# Shaping a minibinder against the phosphatase YfkJ

The binder covers a mixed surface on YfkJ, a bacterial low molecular weight protein-tyrosine-phosphatase. Loops present tyrosine rings and aliphatic side chains, while neighbouring helices add charged and polar groups.

Target sequence: MTAPKSVLFVCLGNICRSPTGEGVLQNLVEQRGLEDQIQIDSAGTIGYHEGNPADRRMRNHASQRGYDLLSRSRKITADDLERFDLVIAMDRQNLADIMSIDSSAENVRLLSHFLDDNWPEDVPDPYYGGADGFETVLDMIEAACPAILDRLLGREFESPAETNQ

Starting minibinder, 73 residues: SLKMLRAQLKRLKGRRDKTKKYLKKLIKEGADKDDIKTARGIYKRLKKEIKVIKKRIAKQKIKNAATGVPNNQ

The two are predicted to dock like this:
């Protein structure tokens, strides 16, 4: 019996973008019956009020697409960089802040690493803006999640029939 | 490195200033009390992180001088 593969989504405050990454991927994992194989969490690069739920606006936008954002905010630690198989930064500023914790970490990728070149490199921070920002976050994360899941499962070497389950 | 710490400080200061402007907007608009509390918390945390990074920069400058490492690294 092998340990589950694990992924950590990271943004600044862990109230908008990284909770959405967690919630959308969790939904995909559940749709495919992979709950026992994949562990998902989220964190922020700053230790804003630990234990807070996701931003109310972000939760509302996600809920309209059928996602429940159940995360509680927490700050990323150096131990996270060693424990998670994959750490996903939402933007280049998040990436730089993560690398400041451990510049030798090899398991950190931008979310856009899992997207084609037609998408922005950064997932925009919706906290300060209007409703369009929350929808953009959802669009980008939804588009990236299948590739993230394939990476966690190593399925780029498996048959297409298994990736469609 | 000192270069990475200085870059981090610049990012934090930019985010702090943006958050302060947003907090003032929420207060002026009479936004929901929980939204104001959240923005204030983020602002306070950013100020704390800036102070921490400034202390780390000062310590690294001293360490670099003692070991001959240029302060631009």
């Amino acid at each position: 019996m092998t340990a589950p593969k694990s992924v950590l989504f990271v943004c600044l405050g862990n109230i908008c973008r990284s909770p959405t990454g967690e919630g959308v991927l969790q939904n995909l994992v559940e749709q495919r019956g992979l709950e026992d194989q994949i562990q998902i969490d989220s964190a922020g690069t700053i230790g804003y009020h630990e234990g807070n739920p996701a931003d109310r606006r972000m939760r509302n936008h996600a809920s309209q697409r059928g996602y429940d954002l159940l995360s509680r905010s927490r700050k990323i630690t150096a131990d996270d960089l060693e424990r998670f198989d994959l750490v996903i930064a939402m933007d280049r500023q998040n990436l730089a802040d993560i690398m400041s914790i451990d510049s030798s970490a090899e398991n950190v990728r931008l979310l856009s690493h899992f997207l084609d070149d037609n998408w922005p490199e950064d997932v925009p921070d919706p906290y300060y803006g209007g409703a369009d920002g929350f929808e953009t976050v959802l669009d980008m994360i939804e588009a990236a999640c299948p590739a993230i899941l394939d990476r966690l499962l190593g399925r780029e070497f498996e048959s297409p029939a298994e990736t469609n389950q | 490195s000192l270069k990475m710490l200085r870059a981090q400080l610049k990012r934090l200061k930019g985010r702090r200033d943006k958050t302060k402007k947003y907090l003032k907007k929420l207060i002026k608009e009479g936004a929901d009390k929980d939204d104001i509390k959240t923005a204030r918390g983020i602002y306070k945390r950013l100020k704390k992180e800036i102070k921490v990074i400034k202390k780390r920069i000062a310590k690294q400058k001293i360490k670099n001088a003692a070991t001959g490492v240029p302060n631009n690294q």

Helix 1 of the binder runs past the target's S100, D97, Q93 and L12 to Y127 and Y128. Helix 2 also meets Y127 and lies along the target loop from I46 to H49. Each design alters the template, meaning the best sequence so far. Every structure and binding effect here is computed rather than measured.

## T19->Y

What happens when a threonine on helix 1 grows into a tyrosine? With T19->Y, predicted affinity decreases sharply. Binder T19 hydrogen-bonds to the target's Y128, whereas the tyrosine design cannot be placed reliably on the target. The ring may simply be too large for this spot, and threonine stays.

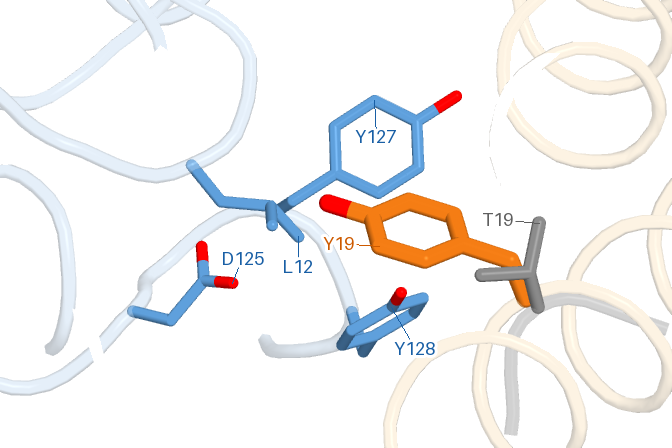
T19->Y is laid onto the template's pose near target L12, Y127 and Y128, with the old side chain gray, the new one orange and target residues blue. Dashes in these pictures mark polar contacts in a single prediction; the description keeps to bonds found in a majority of the models.

## R15->Y

How does helix 1 respond to trading an arginine for a tyrosine? The predicted effect of R15->Y is positive. Arginine forms a salt bridge with target D125, but also sits near the like charge of target R17. Tyrosine gives up the bridge, keeps the contact with L12 and the hydrogen bond to Q93, and also rests against Q93. Less repulsion and fuller packing plausibly outweigh the loss. This design becomes the template.

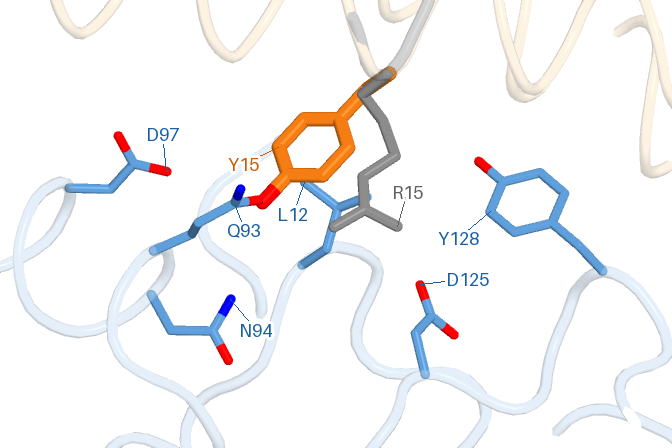
R15->Y is shown with target L12, Q93, D97 and D125.

## R45->Y

And the same exchange on helix 2? Predicted affinity increases with R45->Y, which is carried forward. Both side chains hydrogen-bond to the backbone of target G47 and lie against Y48, but tyrosine's other packing partner is I46 instead of G47. A flat ring probably suits that hydrophobic patch. Elsewhere, binder I42 gains contact with target H49, while binder T38 and A39 loosen their hold on the target.

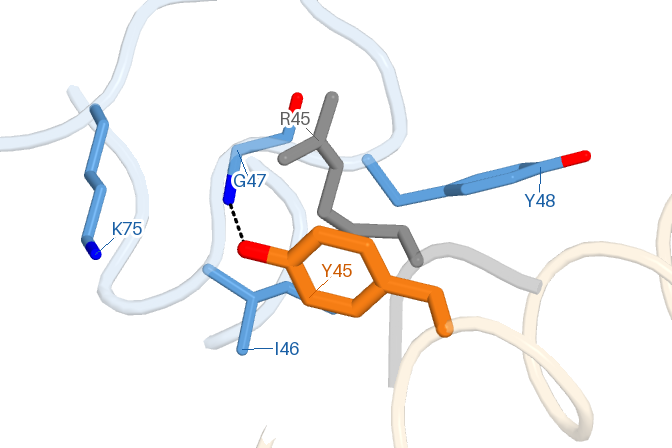
R45->Y appears beside target I46, G47 and Y48.

## L46->V

Does it matter if the next leucine on helix 2 is shortened? L46->V has a negative predicted effect, so leucine remains. Neither side chain touches the target consistently, leaving no direct explanation. The hydrogen bond from binder T19 to target Y128 disappears, so valine, which is less at home in helices, may disturb how the binder's helices sit together.

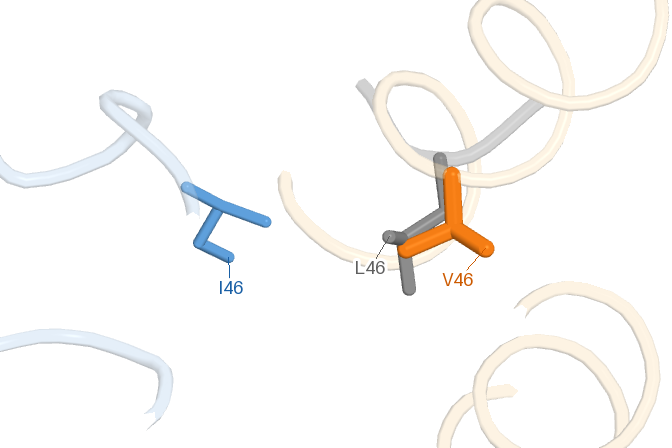
L46->V is drawn with target I46.

## Y15->S

Can a small hydroxyl side chain stand in for the new tyrosine on helix 1? Predicted affinity decreases with Y15->S. In the template, Y15 lies against target L12 and Q93 and hydrogen-bonds to Q93 and D97. Serine only grazes Q93 and Y128. The ring, which is retained, seems to supply both packing surface and the reach its hydroxyl needs.

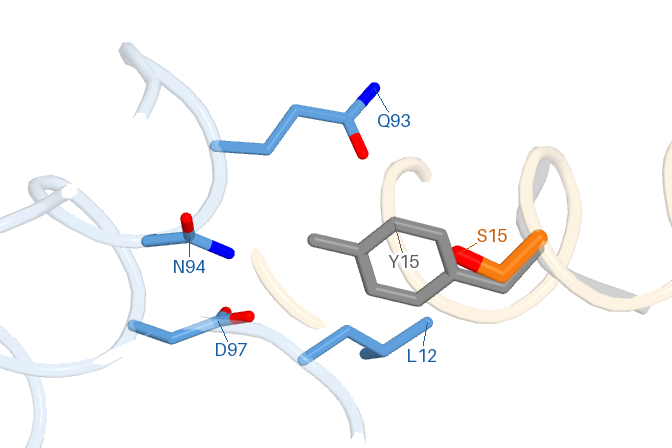
Y15->S is shown among target L12, Q93, N94 and D97.

## K18->Y

What does a ring do in place of this helix 1 lysine? For K18->Y the predicted effect is negative, and the template keeps lysine. Either residue rests against target Y128, so the contacts do not account for the difference.

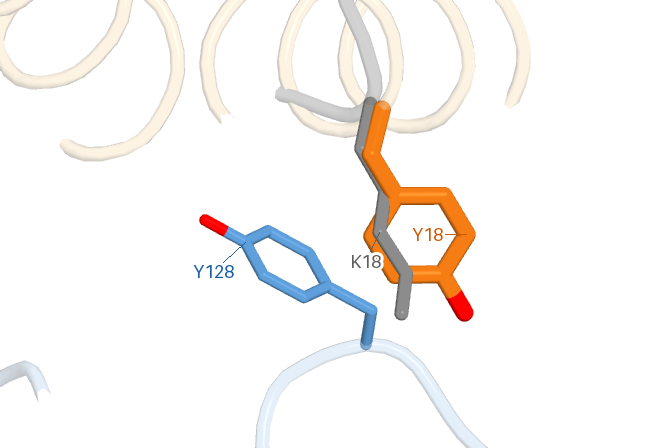
K18->Y appears next to target Y128.

## Y45->W

How does a larger aromatic fare at position 45 of helix 2? Y45->W brings a large decrease in predicted affinity and is set aside. Tryptophan still covers target I46 and Y48 but loses the hydrogen bond to the G47 backbone. Binder R11 also loses its bond to target S100. Hydrophobic contact alone is apparently not enough here, and the extra bulk may shift the binder.

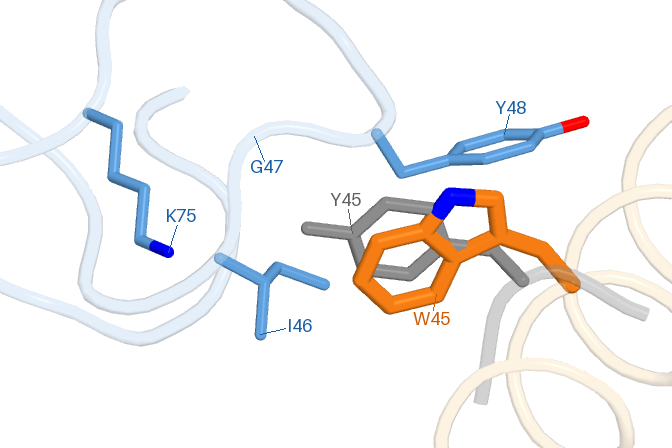
Y45->W is shown against target I46, G47 and Y48.

## M4->R

What follows from adding a charge near the start of helix 1? Predicted affinity is essentially unchanged by M4->R. Arginine leans on target S100 just as methionine does, suggesting that either long, flexible chain serves at this edge of the interface. The template keeps methionine.

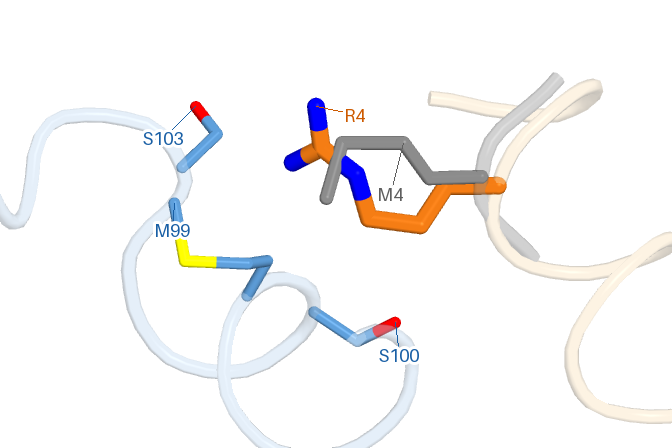
M4->R is drawn near target M99, S100 and S103.

## Y45->E

What if position 45 on helix 2 carries an acid? The predicted effect of Y45->E is negative, so tyrosine stays. Glutamate keeps contact with target Y48 but loses I46 and the bond to the G47 backbone. A salt bridge forms between binder E49 and target K75, while binder M4 parts from target S100. As with tryptophan, the result suggests that this loop favors packing and a hydrogen bond together.

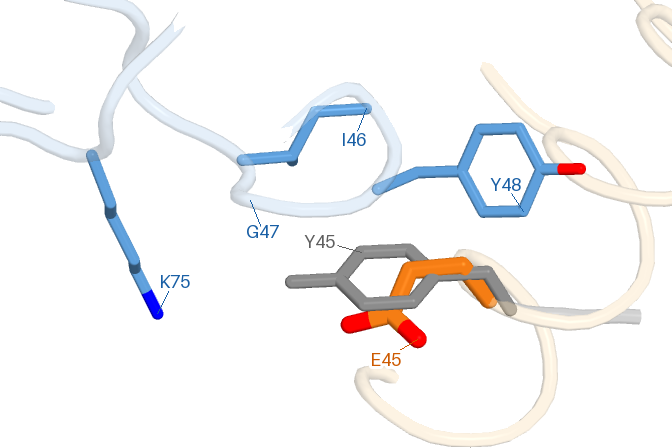
Y45->E appears with target I46, G47, Y48 and K75.

## E49->L

Does a hydrophobic residue farther along helix 2 make a difference? E49->L is about neutral in its predicted effect and is not adopted. In the template, glutamate has no lasting target contact, and leucine merely brushes target I46. Neither seems engaged enough to matter much.

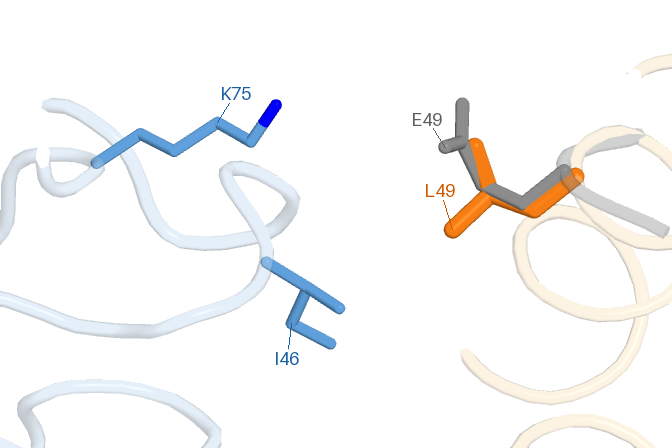
E49->L is shown near target I46 and K75.

## Y22->V

What comes of replacing this helix 1 ring with a compact aliphatic group? Predicted affinity decreases for Y22->V. Both residues touch target Y127 and Y128, so the partners alone do not explain it. Valine presumably offers those two rings less surface than tyrosine, which stays.

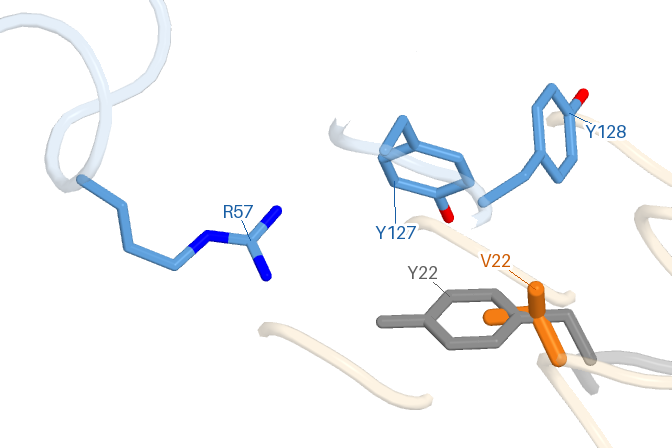
Y22->V is drawn with target R57, Y127 and Y128.

## T38->Y

How does a longer side chain behave early in helix 2? T38->Y has a negative predicted effect, and threonine is retained. Threonine only skims target Y48, H49 and Y127, whereas tyrosine presses against H49 and Y127 and hydrogen-bonds to H49. These added contacts leave the result unexplained, though crowding or the cost of burying polar groups could offset them.

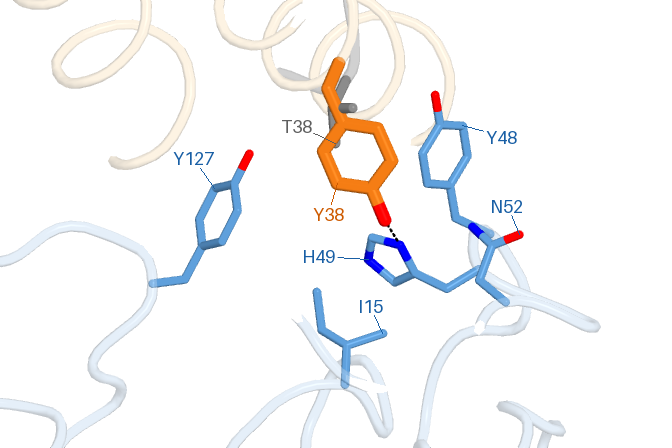
T38->Y appears among target Y48, H49 and Y127.

## I42->Y

What about a tyrosine one turn along, in the middle of helix 2? The predicted effect of I42->Y is strongly negative, and the design is dropped. Isoleucine nestles against target Y48, H49 and Y127. Tyrosine lies against I46 and Y48 instead, and backbone hydrogen bonds link binder positions 42 and 38 to Y48. Binder R11 meanwhile loses its bond to target S100. The ring may be too bulky to fit while keeping contact with Y127.

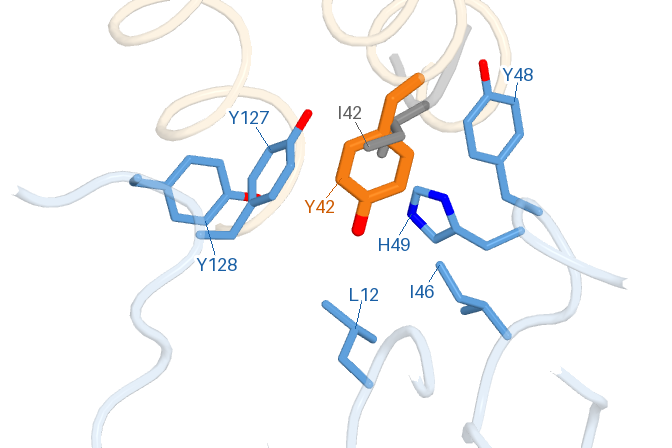
I42->Y is shown with target I46, Y48, H49 and Y127.

## I42->L

And if that isoleucine changes only its branching? With I42->L, predicted affinity increases, giving a new template. Leucine gives up target H49 but holds both Y48 and Y127, and backbone hydrogen bonds again link binder positions 42 and 38 to Y48. Since the tyrosine design has those bonds too, the advantage probably lies in gaining them while still spanning both target rings.

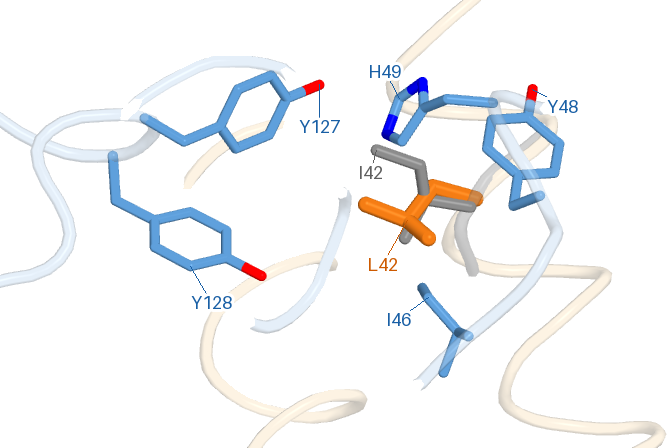
I42->L is drawn beside target Y48, H49 and Y127.

## A39->F

What happens when a helix 2 alanine acquires a phenyl ring? Predicted affinity decreases with A39->F, so alanine remains. Alanine scarcely reaches target Y127, while phenylalanine contacts both Y127 and Y128. However, binder Y22 and L42 both lose their packing against Y127, and Y22 loses its hydrogen bond to that residue's backbone. The new ring appears to displace more useful neighbours.

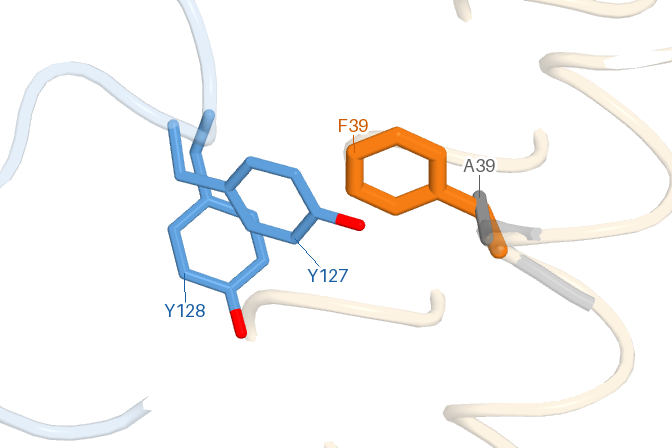
A39->F appears against target Y127 and Y128.

## R11->K

Are two positive side chains interchangeable at this helix 1 position? R11->K has a large negative predicted effect, and arginine is kept. Lysine preserves the salt bridge to target D97 and the contact with Q93, but loses the packing against A96 and D97 and the hydrogen bond to S100. Binder Y45 also loses its bond to target G47. Arginine's broad guanidinium group likely anchors the helix in a way that charge alone cannot.

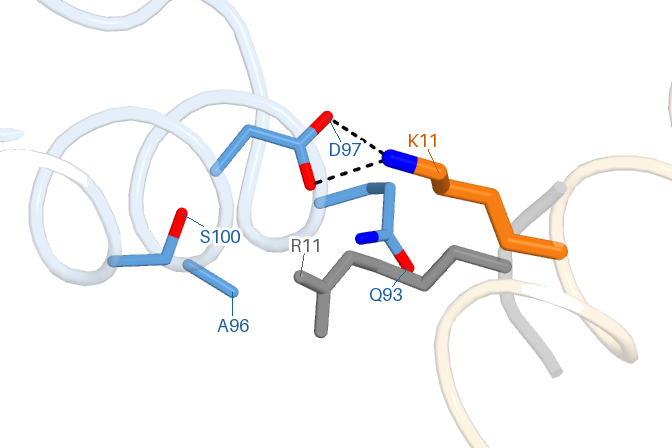
R11->K is shown with target Q93, A96, D97 and S100.

## The resulting binder

The best design combines R15->Y, R45->Y and I42->L. Its predicted affinity is far higher than that of the start, and its interface is modelled with confidence.

Final sequence: SLKMLRAQLKRLKGYRDKTKKYLKKLIKEGADKDDIKTARGLYKYLKKEIKVIKKRIAKQKIKNAATGVPNNQ

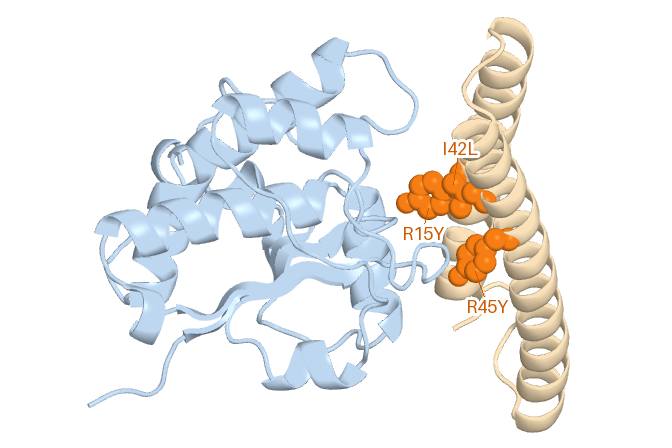
The final complex shows the target in pale blue and the binder in pale orange, with side chains that differ from the start as orange spheres.

What, then, does YfkJ want from a binder? On helix 1, the predictions favor arginine at 11 for target D97 and S100, and tyrosine at 15 for L12 and Q93. Around target Y127 and Y128, they favor lysine at 18, a small hydrogen-bonding threonine at 19 and an aromatic ring at 22. On helix 2, they favor leucine at 42 to span target Y48 and Y127, and tyrosine at 45 to cover I46 and Y48 while bonding to the G47 backbone. Binder D35 pairs with target R56, although no substitution tests its worth.

Binder positions 4 and 49 tolerate the alternatives tried. The predictions argue against introducing rings at 18, 19, 38, 39 or 42, shrinking the side chains at 15, 22 or 46, placing tryptophan or glutamate at 45, and using lysine at 11.